The target is the bacterial small ribosomal subunit protein uS17, an RNA-binding component of the ribosome. The site in question takes in its N-terminal stretch and neighboring strands and loops, and the binder is a nanobody of 121 residues.

Target sequence: MSETTVERGTRKVRKGTVVSKSGDKSITVRVERRLLHPIYGKVVKTSKKFHAHDEANVAKVGDTVTIMETRPLSKTKRWRLVSVEEK

Starting nanobody: EVQLVESGGGLVQPGGSLRLSCAASGSISNILYQAWYRQAPGKGRELVAGILAIGATEYADSVKGRFTISRDNAKNTLYLQMNSLRPEDTAVYYCAFEVFNEEYGKALAYWGQGTLVTVSS

Structure prediction before any mutation:
């Protein structure tokens, strides 16, 4: 197989809540994870904020959304809005 | 199991047009991204055009203005309209559907078998 410049395989996907919008087409998404602590055996919640591009400008604060990693070719784009969950 | 089947490839003269189709067999849920890739002999596979679940499209610079990606969600079918074809568009074209797997927090890809497009006079 020849070397490739771009491969399509597994991309990281996160699901979370829009907590803010910044400028046009830019959202901040809070993602929670629930883990069973390996030593204490109880549920631990963590959260992290991700900045994502909403090209269609459709997400609103409070929406549950799915974001996906962009291609590794662009260092200026890391996450993109791929869907908004309907109520 | 889901299978993707491409069709619509063939031999065409420069300046001509082709429309590729990619039909999914079986039930698919949680599609995040649908795309066409191509691979010319001796080269890597490259993204040609993609469409996100939310509807936003993207195109490689080399095909902007000539190719149009579209889909019919009711038929689980992805299309690529290719106009103003050039010899450098000659490649095997593959479709891919990326589907969310909640257990791993990742998109998993289903690939078609590919359909050959040859552009030559």
């Amino acid at each position: 197989m020849s070397e490739t410049t771009v491969e399509r395989g597994t991309r990281k996907v996160r699901k979370g809540t829009v907590v803010s919008k910044s400028g046009d087409k830019s959202i901040t998404v809070r993602v929670e994870r629930r883990l069973l602590h390996p030593i204490y055996g109880k549920v631990v919640k963590t959260s992290k904020k991700f900045h994502a591009h909403d090209e269609a400008n459709v997400a609103k604060v409070g929406d549950t959304v799915t974001i996906m990693e962009t291609r590794p070719l662009s260092k200026t784009k890391r996450w993109r809005l791929v869907s908004v969950e309907e109520k | 199991e889901v299978q993707l089947v491409e069709s619509g490839g063939g031999l065409v003269q420069p300046g001509g047009s082709l429309r590729l189709s990619c039909a999914a067999s079986g039930s698919i849920s949680n599609i995040l991204y649908q795309a066409w890739y191509r691979q010319a002999p001796g080269k890597g596979r490259e993204l040609v055009a993609g469409i996100l679940a939310i509807g936003a499209t993207e195109y490689a610079d080399s095909v902007k203005g000539r190719f149009t990606i579209s889909r019919d969600n009711a038929k689980n079918t992805l299309y690529l309209q290719m106009n103003s074809l050039r010899p450098e568009d000659t490649a095997v074209y593959y479709c891919a559907f990326e589907v969310f797997n909640e257990e791993y927090g990742k998109a998993l890809a289903y690939w078609g078998q590919g359909t050959l497009v040859t552009v030559s006079s």

All structures here are modeled, so read every effect on binding as a prediction and not a measurement. Residues are numbered sequentially along each chain, not by an antibody scheme. Every substitution is in the nanobody, and each mutant is made from and compared with the incumbent, the best design so far.

## Mutant 1

The starting design has no reliable placement on the target, so its contacts are unknown. What comes of Y33H in CDR1, L52R in CDR2 and E98R in CDR3?

Prediction: The combination is disfavored by the calculation, and the nanobody still finds no settled position. Added positive charge may suit this basic target poorly, but there are no contacts to confirm that.

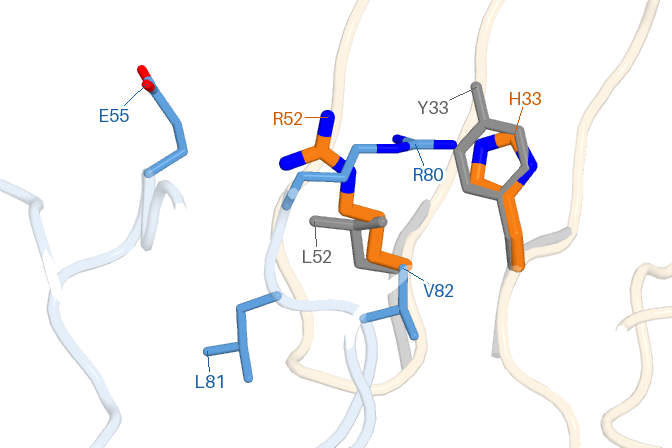
L52R and Y33H near target Glu55, Arg80, Leu81 and Val82, with the old binder laid onto the new pose; old side chains are gray, new ones orange and target residues blue. Here and below, any dashes link polar atoms that lie close in one sampled model; a bond that most other predictions lack is treated as absent in the text.

## Mutant 2

Ile54 in CDR2 and Lys106 in CDR3 likewise have no known partners. What do I54V and K106T do?

Prediction: The pair is predicted to be helpful and becomes the incumbent. A defined pose appears, with Val54 against target Val58, Leu81, Val82 and Ser83 and a backbone hydrogen bond to Val82. Thr106 grazes target Arg8, Gly9, Arg11 and Val13. Removing a lysine near arginines may ease repulsion, though either substitution could be responsible.

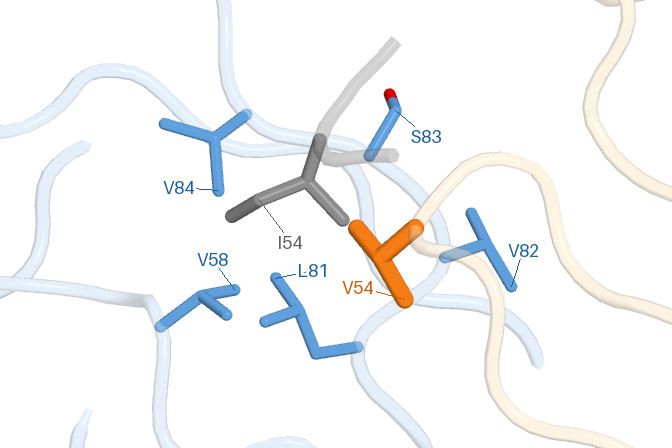
I54V with target Val58, Leu81, Val82 and Ser83.

## Mutant 3

Leu32 in CDR1 rests on target Val13 and Val82, while Ala109 in CDR3 pairs its backbone with target Glu7. How do L32F and A109E fare?

Prediction: By the model, this mutant is far less likely to bind, and the defined pose disappears. Phenylalanine may crowd the hydrophobic patch, or the new glutamate may repel target Glu7.

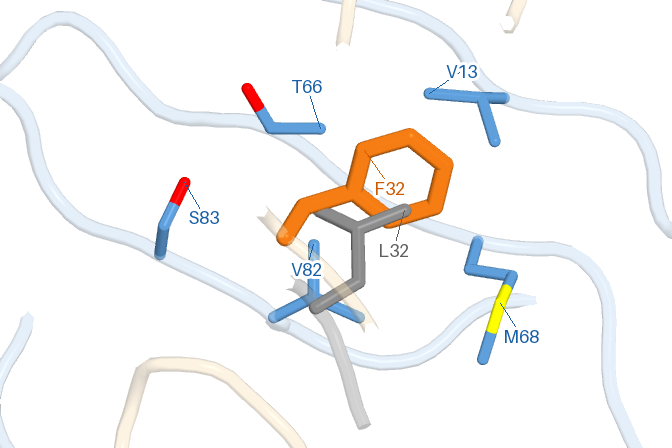
L32F with target Val13, Met68 and Val82.

## Mutant 4

Gly105 in CDR3 makes a backbone hydrogen bond with target Val13. What is the effect of G105M?

Prediction: The substitution is predicted to be beneficial and is carried forward. Met105 keeps that bond and adds one from its backbone to target Arg14, while nanobody Gln3 meets target Thr4. Replacing a flexible glycine plausibly steadies the loop along the target strand.

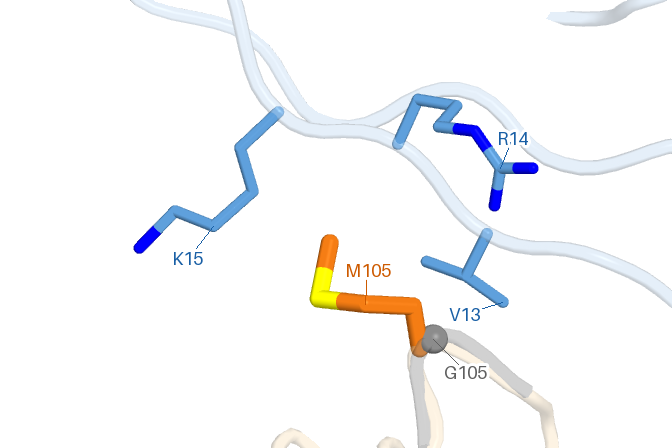
G105M with target Val13, Arg14 and Lys15.

## Mutant 5

Leu32 now touches target Val13, Met68 and Val82, and Phe100 in CDR3 lies on target Val13 and Lys15. What happens with L32V and F100I?

Prediction: The calculation disfavors the pair. Val32 reaches only target Val82, Ile100 shifts to target Thr66, and Met105 loses its bond to target Arg14. Despite some new packing by Tyr33 and Met105, the smaller side chains probably cover the hydrophobic patch less well.

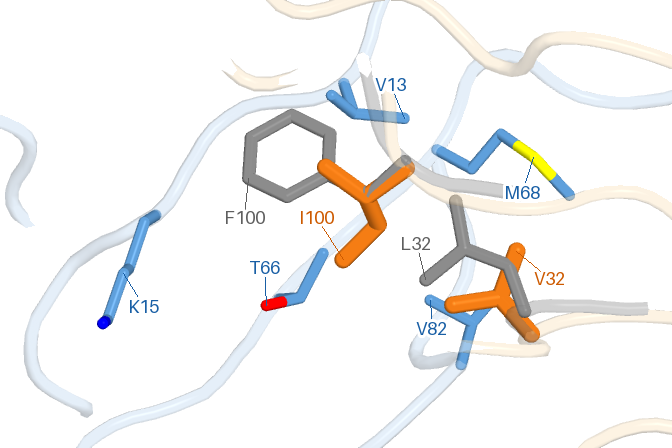
L32V and F100I with target Val13, Lys15, Thr66, Met68 and Val82.

## Mutant 6

In CDR3, Thr106 leans on target Arg11, and Tyr110 covers target Thr4 and Val6. Where do T106G and Y110V lead?

Prediction: Together they are predicted to be harmful. Both new residues only brush the target, and nearby Ala107 loses its backbone bond with target Gly9. A more flexible loop and a missing aromatic ring could each loosen the hold on the target's N-terminal stretch.

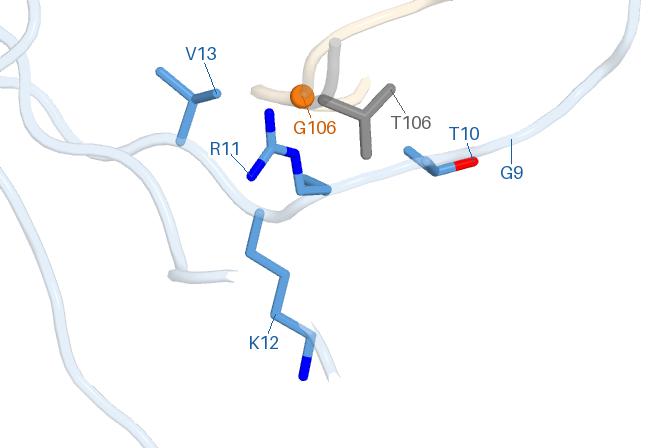
T106G with target Thr10, Arg11 and Val13.

## Mutant 7

Tyr33 sits against target Met68, and Tyr104 in CDR3 against target Arg8. What follows from Y33E and Y104N?

Prediction: The mutant is favored by the calculation and takes over as incumbent. Glu33 forms salt bridges with target Arg11 and Arg71, while Asn104 hardly reaches Arg8. Nanobody Tyr37, Leu47 and Glu58 also engage target Arg71. Charge pairing is the likely gain, although Y33E is not tested alone.

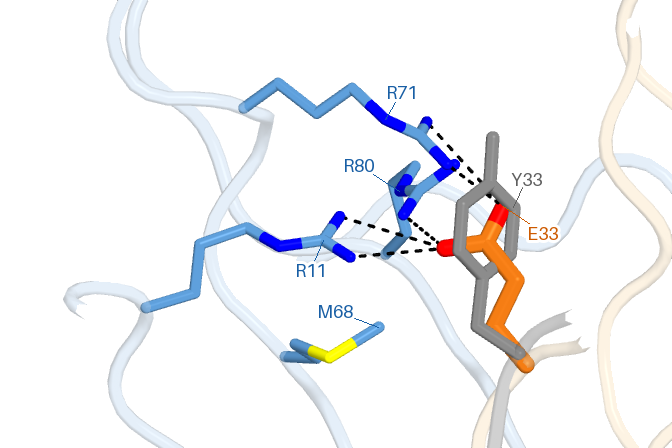
Y33E with target Arg11, Met68 and Arg71.

## Mutant 8

Ala53 and Val54 in CDR2 both make backbone bonds with target Val82, and Phe100 contacts target Val13. How does the design respond to A53T, V54Y and F100I?

Prediction: It is less likely to bind, by the model. Tyr54 keeps its backbone bond and spreads over more target residues, including Glu55, Val58 and Leu81, and Ile100 still meets target Val13. However, Thr53 gives up its backbone bond and Met105 loses its bond to target Arg14. These losses may outweigh the wider contact.

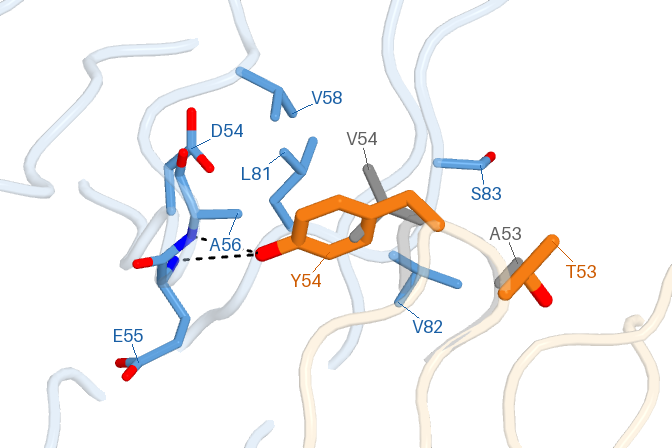
V54Y and A53T with target Glu55, Val58, Leu81 and Val82.

## Mutant 9

Leu32 contacts target Val13 and Met68, and Ala109 bonds to the backbone of target Glu7. What do L32V and A109W bring?

Prediction: The pair is predicted to be deleterious. Trp109 preserves the backbone bond, but Val32 again touches only target Val82. Glu102 gains a salt bridge with target Lys15, yet Met105 and Ala107 lose backbone bonds to target Arg11, Val13 and Arg14. Valine may be too short at 32, or tryptophan may displace CDR3.

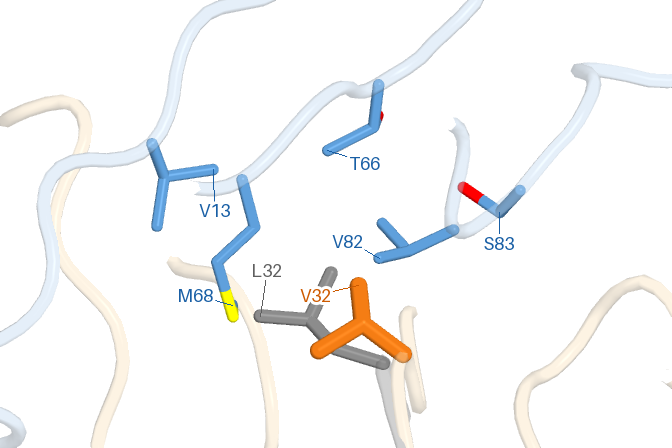
L32V with target Val13, Met68 and Val82.

## Mutant 10

Val54 lies against target Val82 and bonds to its backbone, while Leu108 in CDR3 rests on target Val6 and Arg8. What about V54F with L108R?

Prediction: The calculation strongly disfavors this mutant. Phe54 touches target Leu81 and Val82 but lacks the backbone bond, and Arg108 just skims target Gly9. Backbone bonds from Leu4, Met105 and Ala107 also go. Arginine probably fits poorly beside target Arg8, and CDR2 seems to loosen as well.

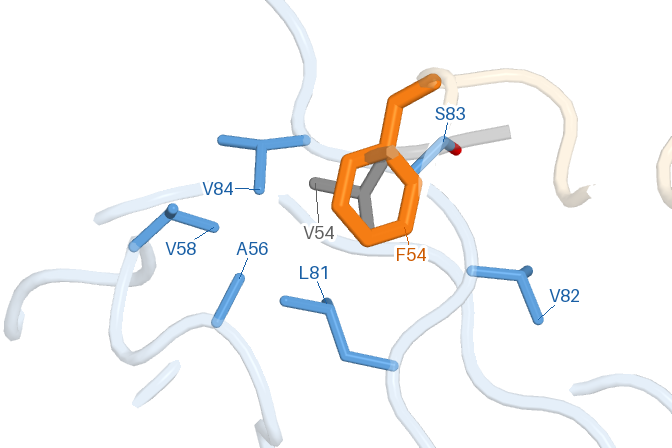
V54F with target Leu81 and Val82.

## Mutant 11

Val54 and Leu108 have those same partners, and Ala56 in CDR2 touches target Glu55. What is the result of V54M, A56E and L108R?

Prediction: The set is predicted to be harmful. Met54 keeps the backbone bond with target Val82, but Glu56 puts a negative charge beside target Glu55, and Arg108 makes no lasting contact. Backbone bonds to target Thr4, Glu7 and Gly9 are lost. The charged substitutions are the likelier culprits.

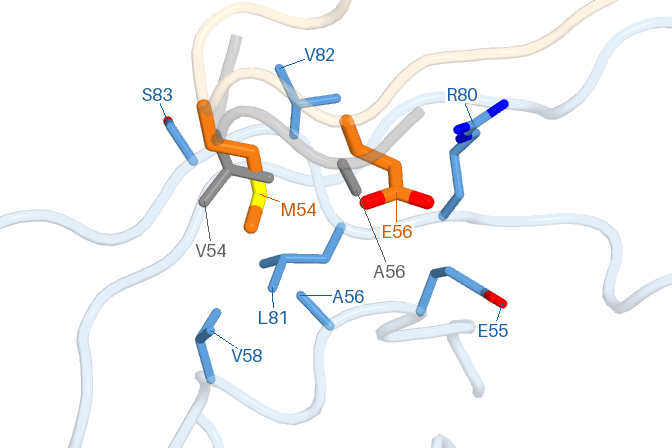
V54M and A56E with target Glu55, Val58, Leu81 and Val82.

## Mutant 12

Phe100 rests on target Val13. What does F100Y do on its own?

Prediction: It is predicted to be neutral, and the incumbent stays. Tyr100 contacts target Val13 and Lys15. The ring presumably does the same job, with little to gain from the hydroxyl.

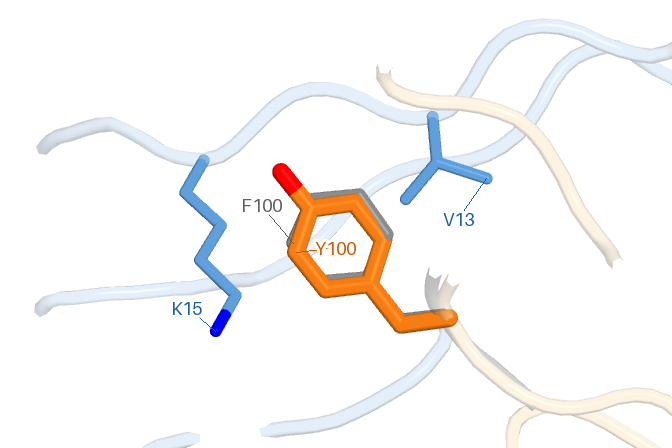
F100Y with target Val13 and Lys15.

## Mutant 13

Val54 pairs with target Val82, Leu108 meets target Val6 and Arg8, and Tyr110 covers target Thr4 and Val6. How do V54P, L108Y and Y110F turn out?

Prediction: The mutant is much less likely to bind, by the model. Pro54, which has no backbone NH to donate, loses the bond with target Val82. Tyr108 retains only target Arg8, Phe110 has no steady partner, and backbone bonds to target Thr4 and Glu7 vanish. Both CDR2 and CDR3 appear to lose their grip.

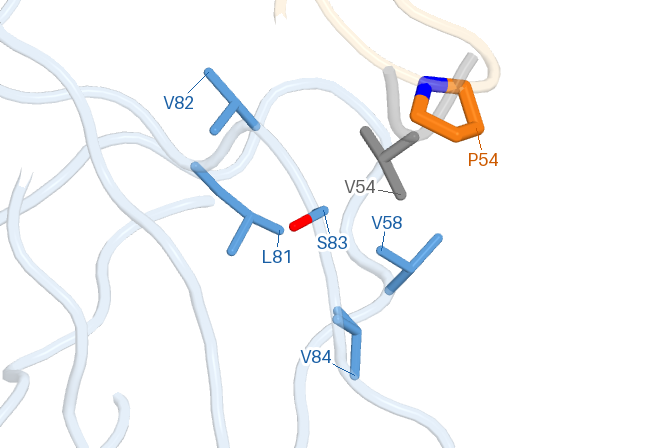
V54P with target Val58, Leu81 and Val82.

## Mutant 14

Glu98 forms a salt bridge with target Arg11, and Phe100 touches target Val13. What changes with E98M and F100L?

Prediction: The pair is predicted to be harmless, but it is not kept. Met98 has no stable contact, while Leu100 stays on target Val13. The salt bridge seems dispensable here, perhaps because Glu33 also pairs with target Arg11.

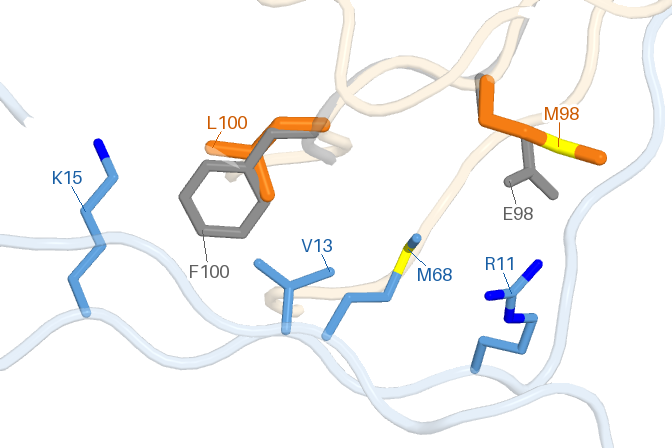
F100L and E98M with target Arg11 and Val13.

## Mutant 15

Ala109 holds target Glu7 through its backbone. What is the effect of A109R?

Prediction: The calculation neither favors nor disfavors it, so alanine remains. Arg109 keeps the backbone bond and adds a salt bridge with target Glu7, but it also approaches target Arg11. Attraction and repulsion may cancel.

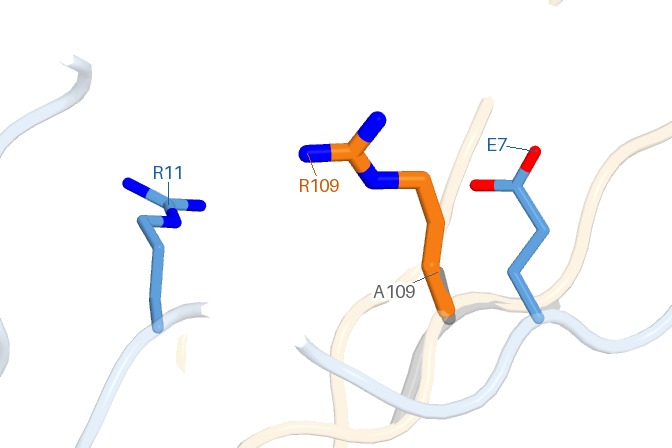
A109R with target Glu7 and Arg11.

## Mutant 16

Ala53 bonds to the backbone of target Val82, Asn101 in CDR3 has no regular partner, and Leu108 contacts target Val6 and Arg8. What comes of A53R, N101D and L108I?

Prediction: The combination is predicted to be beneficial and becomes the incumbent. Arg53 trades its backbone bond for contact with target Ser83, Ile108 stays on target Arg8, and Asp101 makes no steady contact. Glu98 and Ala107 gain hydrogen bonds to target Thr10, and Glu102 pairs with target Lys15. CDR3 may be better seated, but the contacts do not single out a cause.

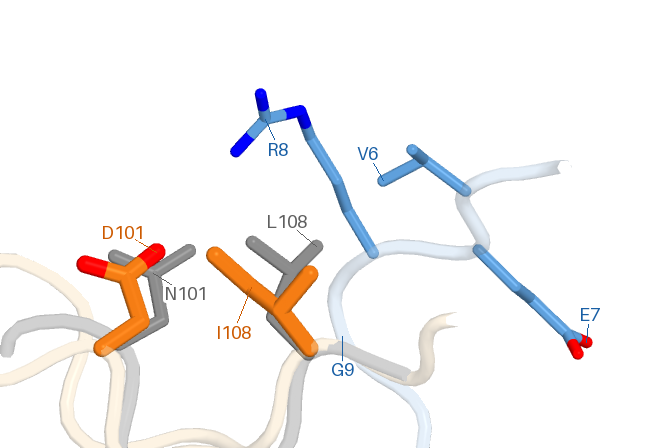
L108I and N101D with target Val6, Glu7, Arg8 and Gly9.

## What the predictions favor

Mutant 16 is the best design overall, with a confidently modeled interface, and is predicted to be far more likely to bind than the start. It carries Y33E, A53R, I54V, N101D, Y104N, G105M, K106T and L108I.

Final nanobody: EVQLVESGGGLVQPGGSLRLSCAASGSISNILEQAWYRQAPGKGRELVAGILRVGATEYADSVKGRFTISRDNAKNTLYLQMNSLRPEDTAVYYCAFEVFDEENMTAIAYWGQGTLVTVSS

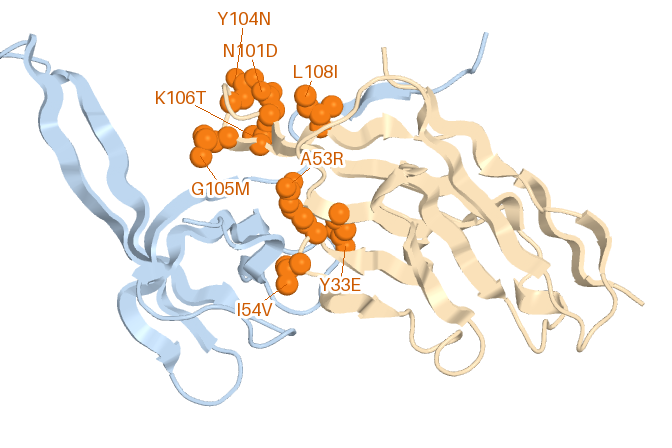
The whole final complex, with the target pale blue, the binder pale orange and the side chains that differ from the start as orange spheres.

Above all, the predictions favor backbone pairing. Nanobody Met105, Ala107, Ala109 and framework Trp111 run along the target from Arg14 back to Thr5, and Val54 pairs with target Val82. Methionine is preferred to glycine at 105, and the best design has a compact valine at 54 and threonine at 106.

Hydrophobic side chains support that pairing: Leu32 on target Val13 and Met68, an aromatic residue or leucine at 100 on target Val13, leucine or isoleucine at 108 against target Arg8, and Tyr110 over target Thr4 and Val6. Acidic side chains answer the target's basic ones, with Glu33 facing Arg11 and Arg71, Glu58 facing Arg71 and Arg80, and Glu102 facing Lys15.

The substitutions to be wary of come from mutants with several changes, so individual blame is uncertain. The predictions argue against resizing Leu32, proline or aromatic rings at 54, glycine at 106, replacing Tyr110, and placing like charges together, as with arginine at 108 or glutamate at 56 or 109.